The target was a YtkA-like domain-containing protein from Ramlibacter, possibly a single domain of it: MQRTMQRRSLLVSSAMLALGVAAGCNADARVRPPQDTAEYATERSSSAGSFRVTYSTDAPVPVGRLHAWTLHIAQIDGTPVTDATIAVDGDMPEHRHGLPTRPRVTRNLGNGDYLLEGVKFQMGGWWVMDFDITAGGHTERVRFNLQLKK

The starting design was a 76-residue minibinder: SDDDDDDDDDLREVLSPDELEEFYRDLEEYRRLRREAILEELAGASAAAQERRIEEVSRRLRREQREGYRSFYRRR

Co-folded model of the target and the binder:
Amino acid sequence: MQRTMQRRSLLVSSAMLALGVAAGCNADARVRPPQDTAEYATERSSSAGSFRVTYSTDAPVPVGRLHAWTLHIAQIDGTPVTDATIAVDGDMPEHRHGLPTRPRVTRNLGNGDYLLEGVKFQMGGWWVMDFDITAGGHTERVRFNLQLKK
Amino acid sequence: SDDDDDDDDDLREVLSPDELEEFYRDLEEYRRLRREAILEELAGASAAAQERRIEEVSRRLRREQREGYRSFYRRR
Repeated sequence: MQRTMQRRSLLVSSAMLALGVAAGCNADARVRPPQDTAEYATERSSSAGSFRVTYSTDAPVPVGRLHAWTLHIAQIDGTPVTDATIAVDGDMPEHRHGLPTRPRVTRNLGNGDYLLEGVKFQMGGWWVMDFDITAGGHTERVRFNLQLKK
Repeated sequence: SDDDDDDDDDLREVLSPDELEEFYRDLEEYRRLRREAILEELAGASAAAQERRIEEVSRRLRREQREGYRSFYRRR
């Protein structure tokens, strides 16, 4: 008689397990640098694949010094995108702070090249540089990851 | 439409003296680069038009960099 009532303890265990799973998933939501080396490439495709974007610098990317990037934006077939509007946002996801100098694209250099001035990585570590690229009536995002030595 | 030394009091609340010096150094260098770019972009314009644009951009740049530096060091 009492053994049938014992099966309701499994429902309690299932409810506790469901709550534990939800709590466990929250505990695992840590932000970590990508481990795949492809995520650190200096040439990447935008979010829907319309653009191929490359960045370059005159010297290795410094920590603690103001510098510029050259962005090259092309269609997948290599045709330069010469009429882009570019919004920039940089962040350290582990530290939840951005670039102090607020970099901007300041010149359209022609042939798909754009000058991004005011870049300064205030400390070493994992940085993310996001670009929202608007051309041809739509906007797509490209993300570059950097791991900078202190 | 120029001097804003009064506006730096909130930066002094967040930045150390060395960090504040770094802010002014970065602002000066960034202003120089922006001035150069504007003069190239507006090479065919009058000197007065060039200077109006430089002044407009310089004021905006100072405000934006103050926000960026204040936000960065407040959260660091």

The site combined strands and loops of the target, with basic residues (R104, R107, K120) beside less polar surface around L66, P100 and T101. The binder faced it with helices 2 and 3. Nothing here was measured experimentally: all structures and binding effects were computational predictions. Each mutant was built on and compared with the baseline, the best design up to that point.

The first mutant was D26Y. In helix 2, the binder's D26 lay against target K120 and formed a salt bridge with it. The mutant was a much poorer predicted binder, with no reliable placement on the target. Tyrosine cannot supply a negative charge, so losing the ion pair was a likely cause, though its bulk may also have mattered.

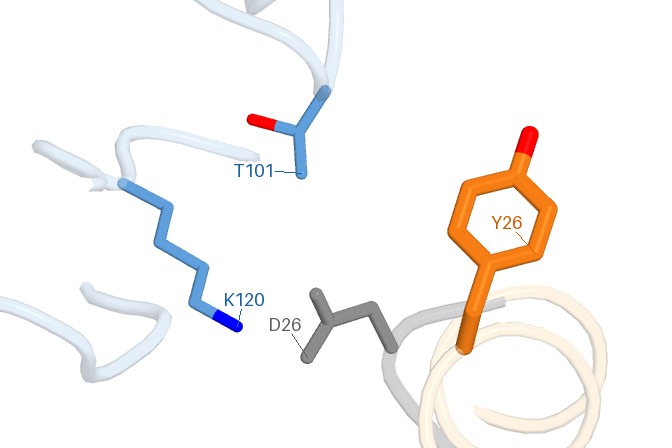
D26Y near target T101 and K120, overlaid on the baseline pose, with the old side chain gray, the new one orange and target residues blue. Dashes in these pictures mark polar contacts in a single prediction; some don't hold up in repeat predictions, and the text doesn't count them.

Next came Y30L, A37K, Q65L and G68V. In helix 2, Y30 rested on target T101, E117 and G118 and hydrogen-bonded to the backbone of R102, R104 and E117, while A37 grazed target R107 and E117. In helix 3, Q65 touched target T101 and G68 brushed P100. This combination was expected to be a weaker binder. Its pose was uncertain, and no single substitution could be blamed.

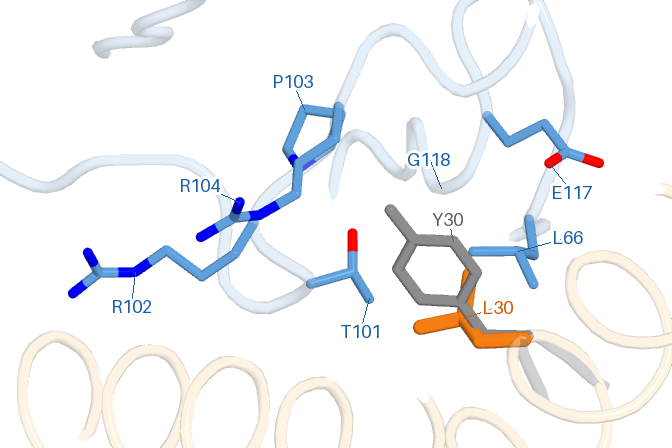
Y30L overlaid on the baseline pose, near target T101, R102, R104, E117 and G118.

Another mutant combined Y30F, L33S, R34E and Q65L. Besides Y30 and Q65, it changed two helix 2 residues: L33, in faint contact with target L66 and E117, and R34, which leaned on target T106. The result was a poorer predicted binder without a settled pose. Phenylalanine lacks tyrosine's hydroxyl, and E34 may have been repelled by target E117, but these effects were not separated.

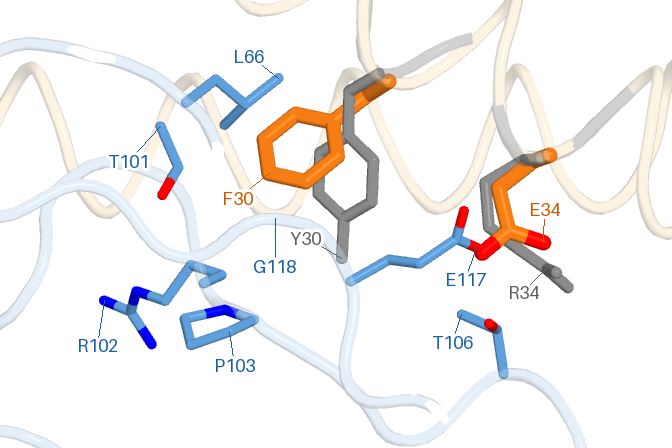
Y30F and R34E overlaid on the baseline pose, near target T101, T106 and E117.

R34F alone replaced the arginine against target T106 with an aromatic ring. Predicted binding was about the same, and the baseline stayed. F34 lay on target R104 as well as T106, and the binder's Y69 gained a hydrogen bond to target K120. The position apparently did not need a positive charge, and added contacts did not guarantee a gain.

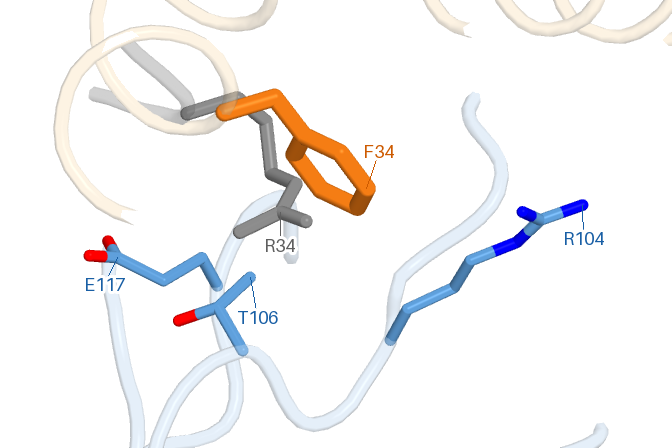
R34F beside target R104, T106 and E117.

E22K, D26L, E29I and E64M replaced four of the binder's acids. E22 and D26 both paired with target K120, and E22 also hydrogen-bonded to Q122. E29 touched target L66, and E64, in helix 3, formed a salt bridge with target R104. The mutant was expected to be a far weaker binder. No dependable pose emerged, plausibly because ion pairs were removed and a lysine now faced a lysine.

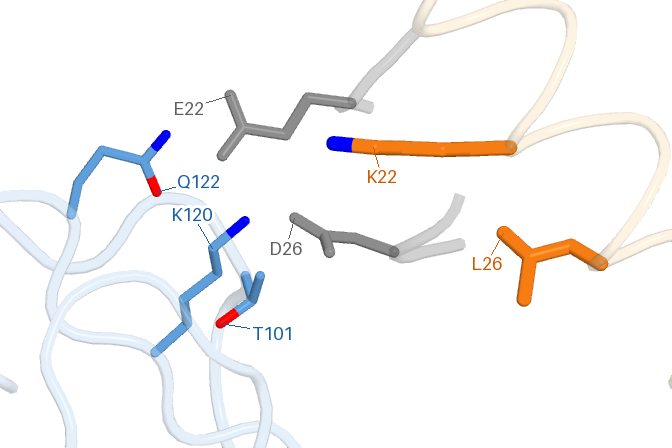
D26L and E22K overlaid on the baseline pose, near target T101, K120 and Q122.

F72H changed the helix 3 ring that sat against target H97, P100, Q122 and W127. It gave a poorer predicted binder whose placement was unclear. Histidine is more polar than phenylalanine and may have suited the ring surfaces of this patch less well.

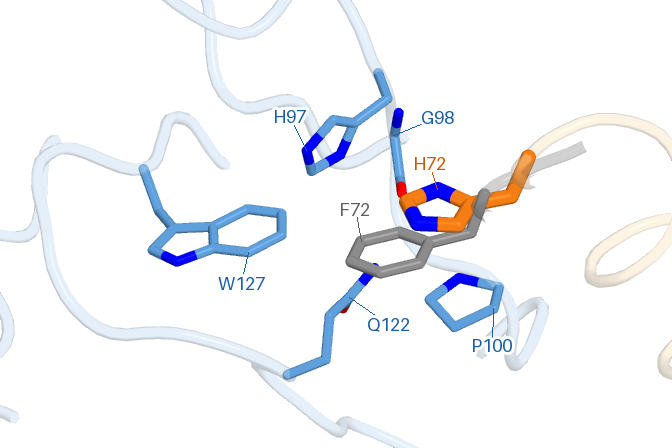
F72H beside target H97, P100, Q122 and W127.

Y30E put an acid in place of the tyrosine that covered target T101 and G118 and bonded to the nearby backbone. A weaker binder was expected, and the complex could not be modelled with confidence. A carboxylate would be costly to bury here, especially beside target E117.

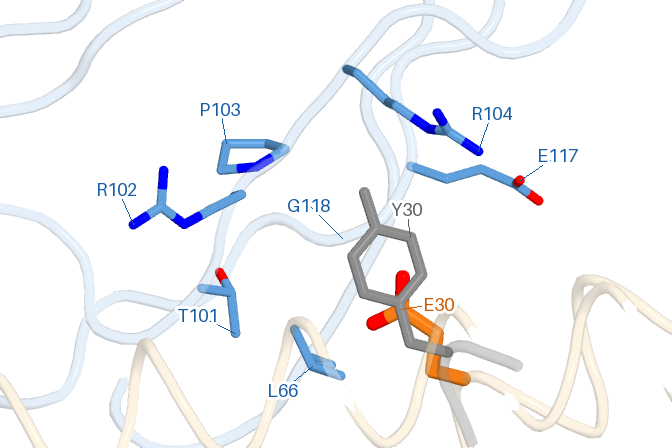
Y30E among target L66, T101, R102, E117 and G118.

The next mutant carried E22D, E40S, E64K and E67R. The binder's E22, E40 and E64 paired with target K120, R107 and R104, respectively, while E67 had no lasting partner. This was a much poorer predicted binder, and its pose was unresolved. Shortening one acid, removing another and reversing two charges probably spoiled the match to a basic surface, although the individual costs were unknown.

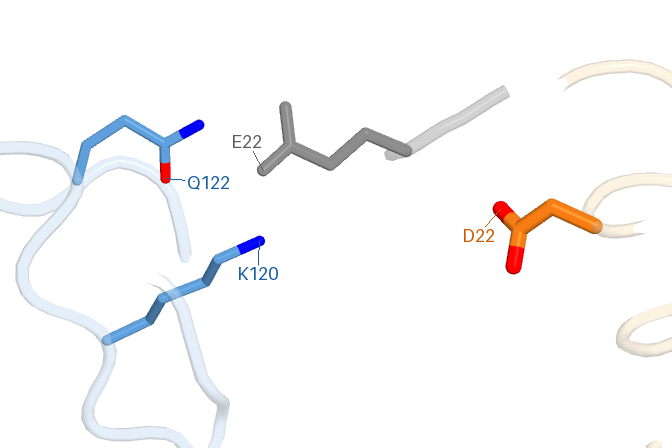
E22D overlaid on the baseline pose, near target K120 and Q122.

G68W placed the largest side chain where the binder's glycine had only skimmed target P100. The mutant was expected to be a weaker binder and found no convincing pose. Helix 3 may have passed too close to the target loop to accommodate an indole.

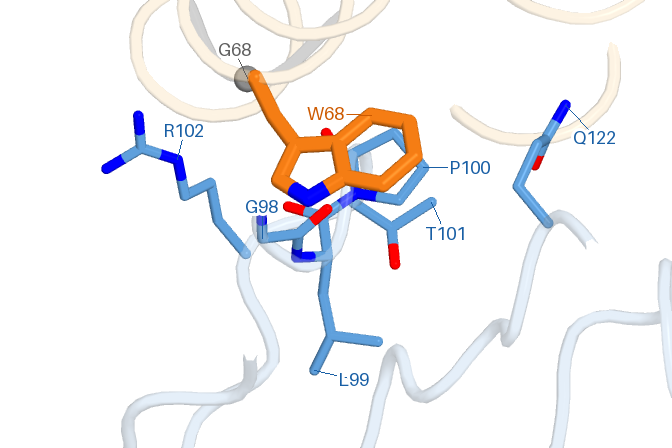
G68W overlaid on the baseline pose, near target L99, P100, T101 and R102.

Y30F, E67A, F72V and R75L were then made together. They altered the binder's tyrosine on target T101, the unpaired E67, the ring on target P100, and a loop arginine that grazed target R96 and H97. The outcome was a far poorer predicted binder with no trustworthy pose. Trimming two well-contacted aromatic residues at once may have contributed, but neither change was isolated.

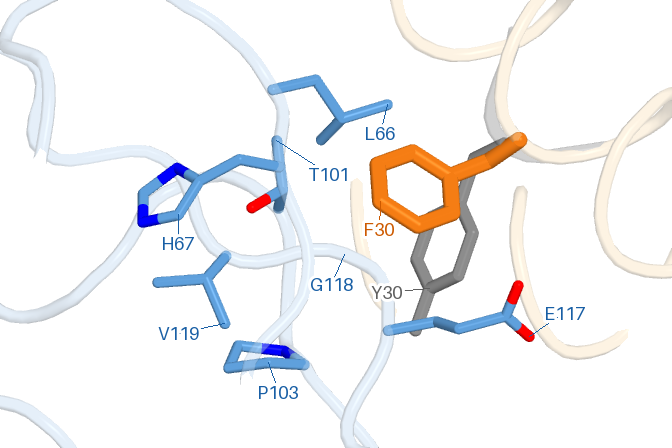
Y30F overlaid on the baseline pose, near target L66, T101, E117 and G118.

G68Y returned to the binder's glycine next to target P100. It was a poorer predicted binder, with an ill-defined position on the target. Together with tryptophan, it suggested too little room for a large ring.

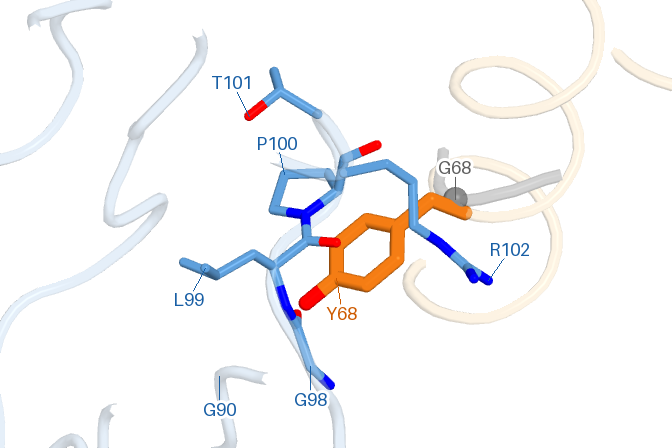
G68Y overlaid on the baseline pose, near target L99, P100, T101 and R102.

Y69F removed only the hydroxyl from a helix 3 tyrosine lying on target P100 and T101. The mutant was expected to be a much weaker binder and could not be placed reliably. The starting contacts did not explain this. The hydrogen bond to target K120 seen in the R34F mutant hinted at a possible role for the hydroxyl.

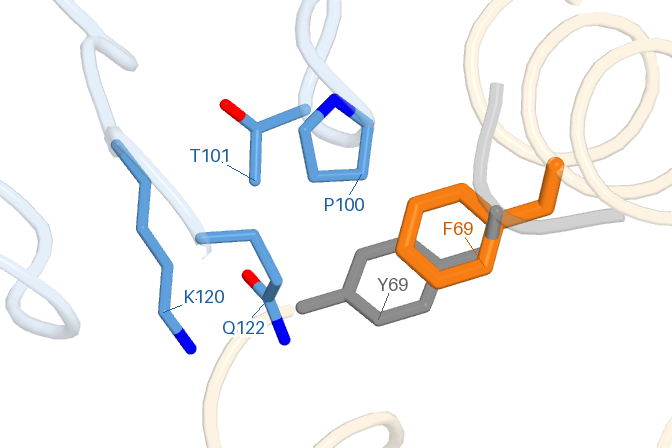
Y69F overlaid on the baseline pose, near target P100, T101, K120 and Q122.

A49E, S58A, E64D and G68N all lay in helix 3. A49 and S58 made no persistent target contact, E64 paired with target R104, and G68 lay just beside P100. Together they made a poorer predicted binder with a doubtful pose. The shorter aspartate may have reached R104 less easily, but the group could not establish that.

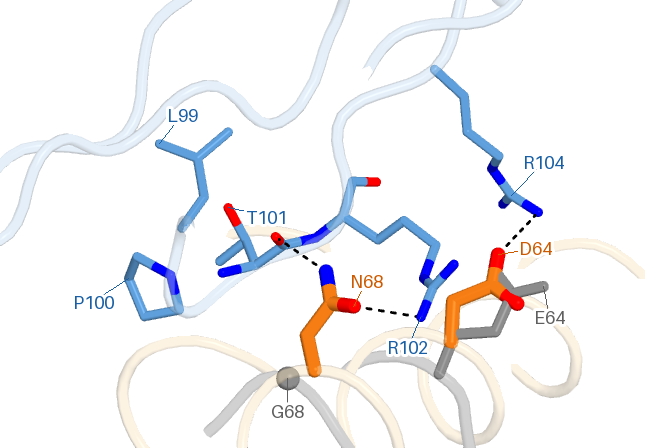
G68N and E64D near target L99, P100, T101, R102 and R104.

F72L exchanged the ring on target H97, P100, Q122 and W127 for an aliphatic side chain. This was expected to be a weaker binder, and no firm pose was obtained. Hydrophobicity alone was evidently not enough at this position.

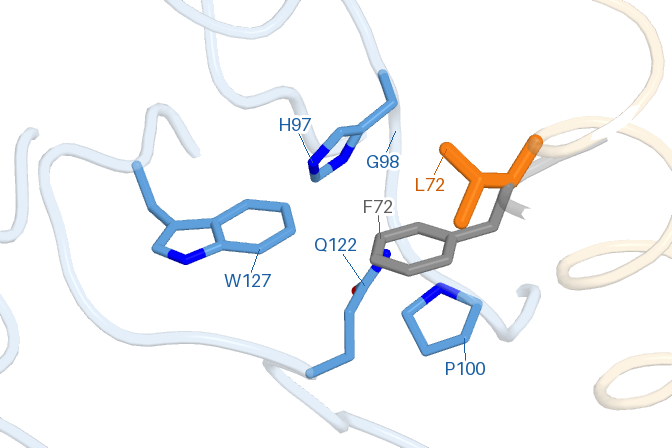
F72L beside target H97, P100, Q122 and W127.

F72I placed leucine's isomer against the same target patch. It was a far better predicted binder and became the baseline. I72 kept the contacts with target H97, P100 and Q122 but not W127, and the binder's Y69 gained a hydrogen bond to target K120. That bond had also appeared with R34F without benefit, so shape was the likelier explanation. Isoleucine branches closer to the backbone than leucine and may have fitted more snugly. Valine shares that branching but is shorter, and had been tried only alongside other substitutions.

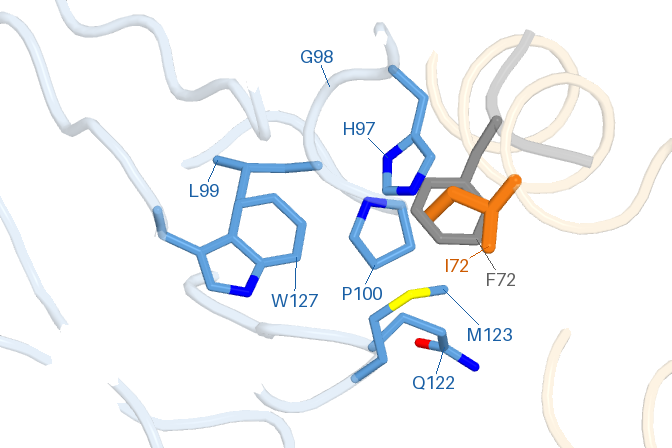
F72I beside target H97, P100, Q122 and W127.

Y30L, R34F, L61T and G68N were added to the F72I baseline. There, Y30 touched target L66, T101, R102, E117 and G118 and kept its backbone hydrogen bonds, while R34 rested on target T106. L61 in helix 3 had no stable contact, and G68 grazed target L99, P100 and R102. The mutant was expected to be a stronger binder, and all four substitutions were carried forward.

L30 gave up the hydrogen bonds but still covered target L66, T101 and G118. F34 spread across target R104, T106 and E117, and T61 brushed R104. N68 nestled against target L99 and P100 and hydrogen-bonded to the backbone of L99 and T101, as a compact amide can. Elsewhere, the binder's D26 gained contact with target L66, while its E22, Q65 and Y69 lost their respective links to target Q122, T101 and K120. The new backbone bonds may have offset these losses, but no substitution could take the credit alone. Y30L and G68N had each appeared in poorer predicted binders, so their context probably mattered.

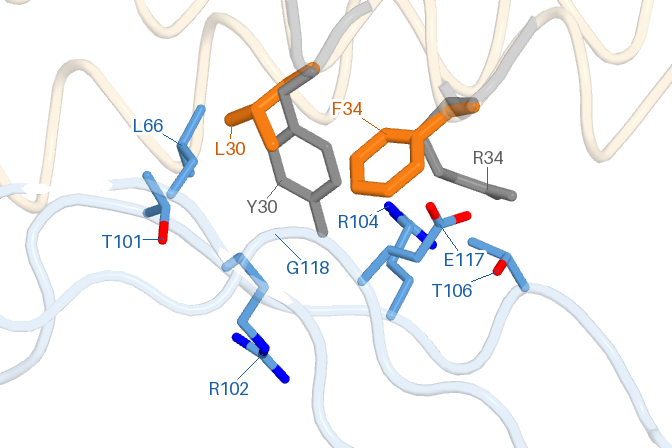
Y30L and R34F near target L66, T101, R104, T106, E117 and G118.

R60E reversed the charge of a helix 3 arginine that sat close to the likewise positive target R104. The mutant was neither a better nor a poorer predicted binder to any clear degree, and it was not kept. E60 did form a salt bridge with R104. Perhaps an exposed ion pair added little when the binder's E64 already served that arginine.

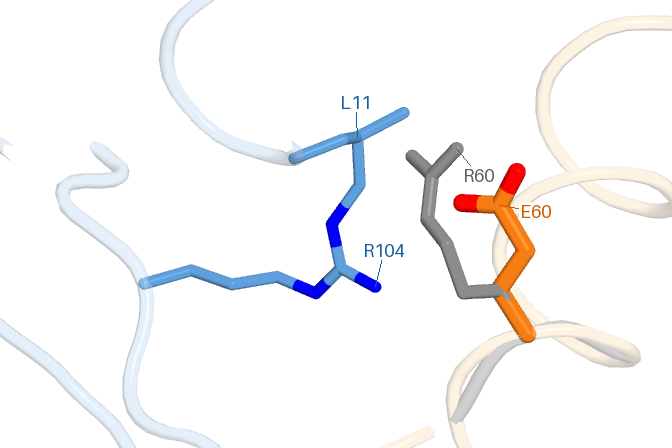
R60E near target R104 and L11, with the baseline binder overlaid on the mutant's pose.

The best design overall carried Y30L, R34F, L61T, G68N and F72I. It was a far better predicted binder than the start, with a confidently modelled interface and this sequence: SDDDDDDDDDLREVLSPDELEEFYRDLEELRRLFREAILEELAGASAAAQERRIEEVSRRTRREQRENYRSIYRRR

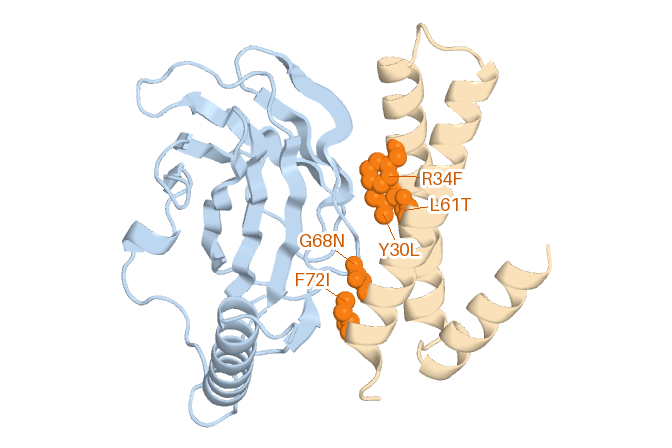
The whole final complex, with the target pale blue, the binder pale orange and the side chains that differ from the start as orange spheres.

For this target, the predictions favored a closely fitted center surrounded by acids. The clearest preference was isoleucine at binder position 72, against target H97, P100 and Q122, with tyrosine retained at 69 beside P100. In that setting, they favored as a group leucine at 30 over target L66, T101 and G118, phenylalanine at 34 over R104 and T106, threonine at 61, and asparagine at 68 bonding to the loop backbone.

The predictions also favored keeping the binder's D26 and E22 opposite target K120, E64 opposite R104 and E40 opposite R107, although only D26 was changed alone. They disfavored stripping or reversing these charges, an acid at 30, large rings at 68, phenylalanine at 69, and histidine or leucine at 72. A further salt bridge from position 60 offered no clear predicted advantage.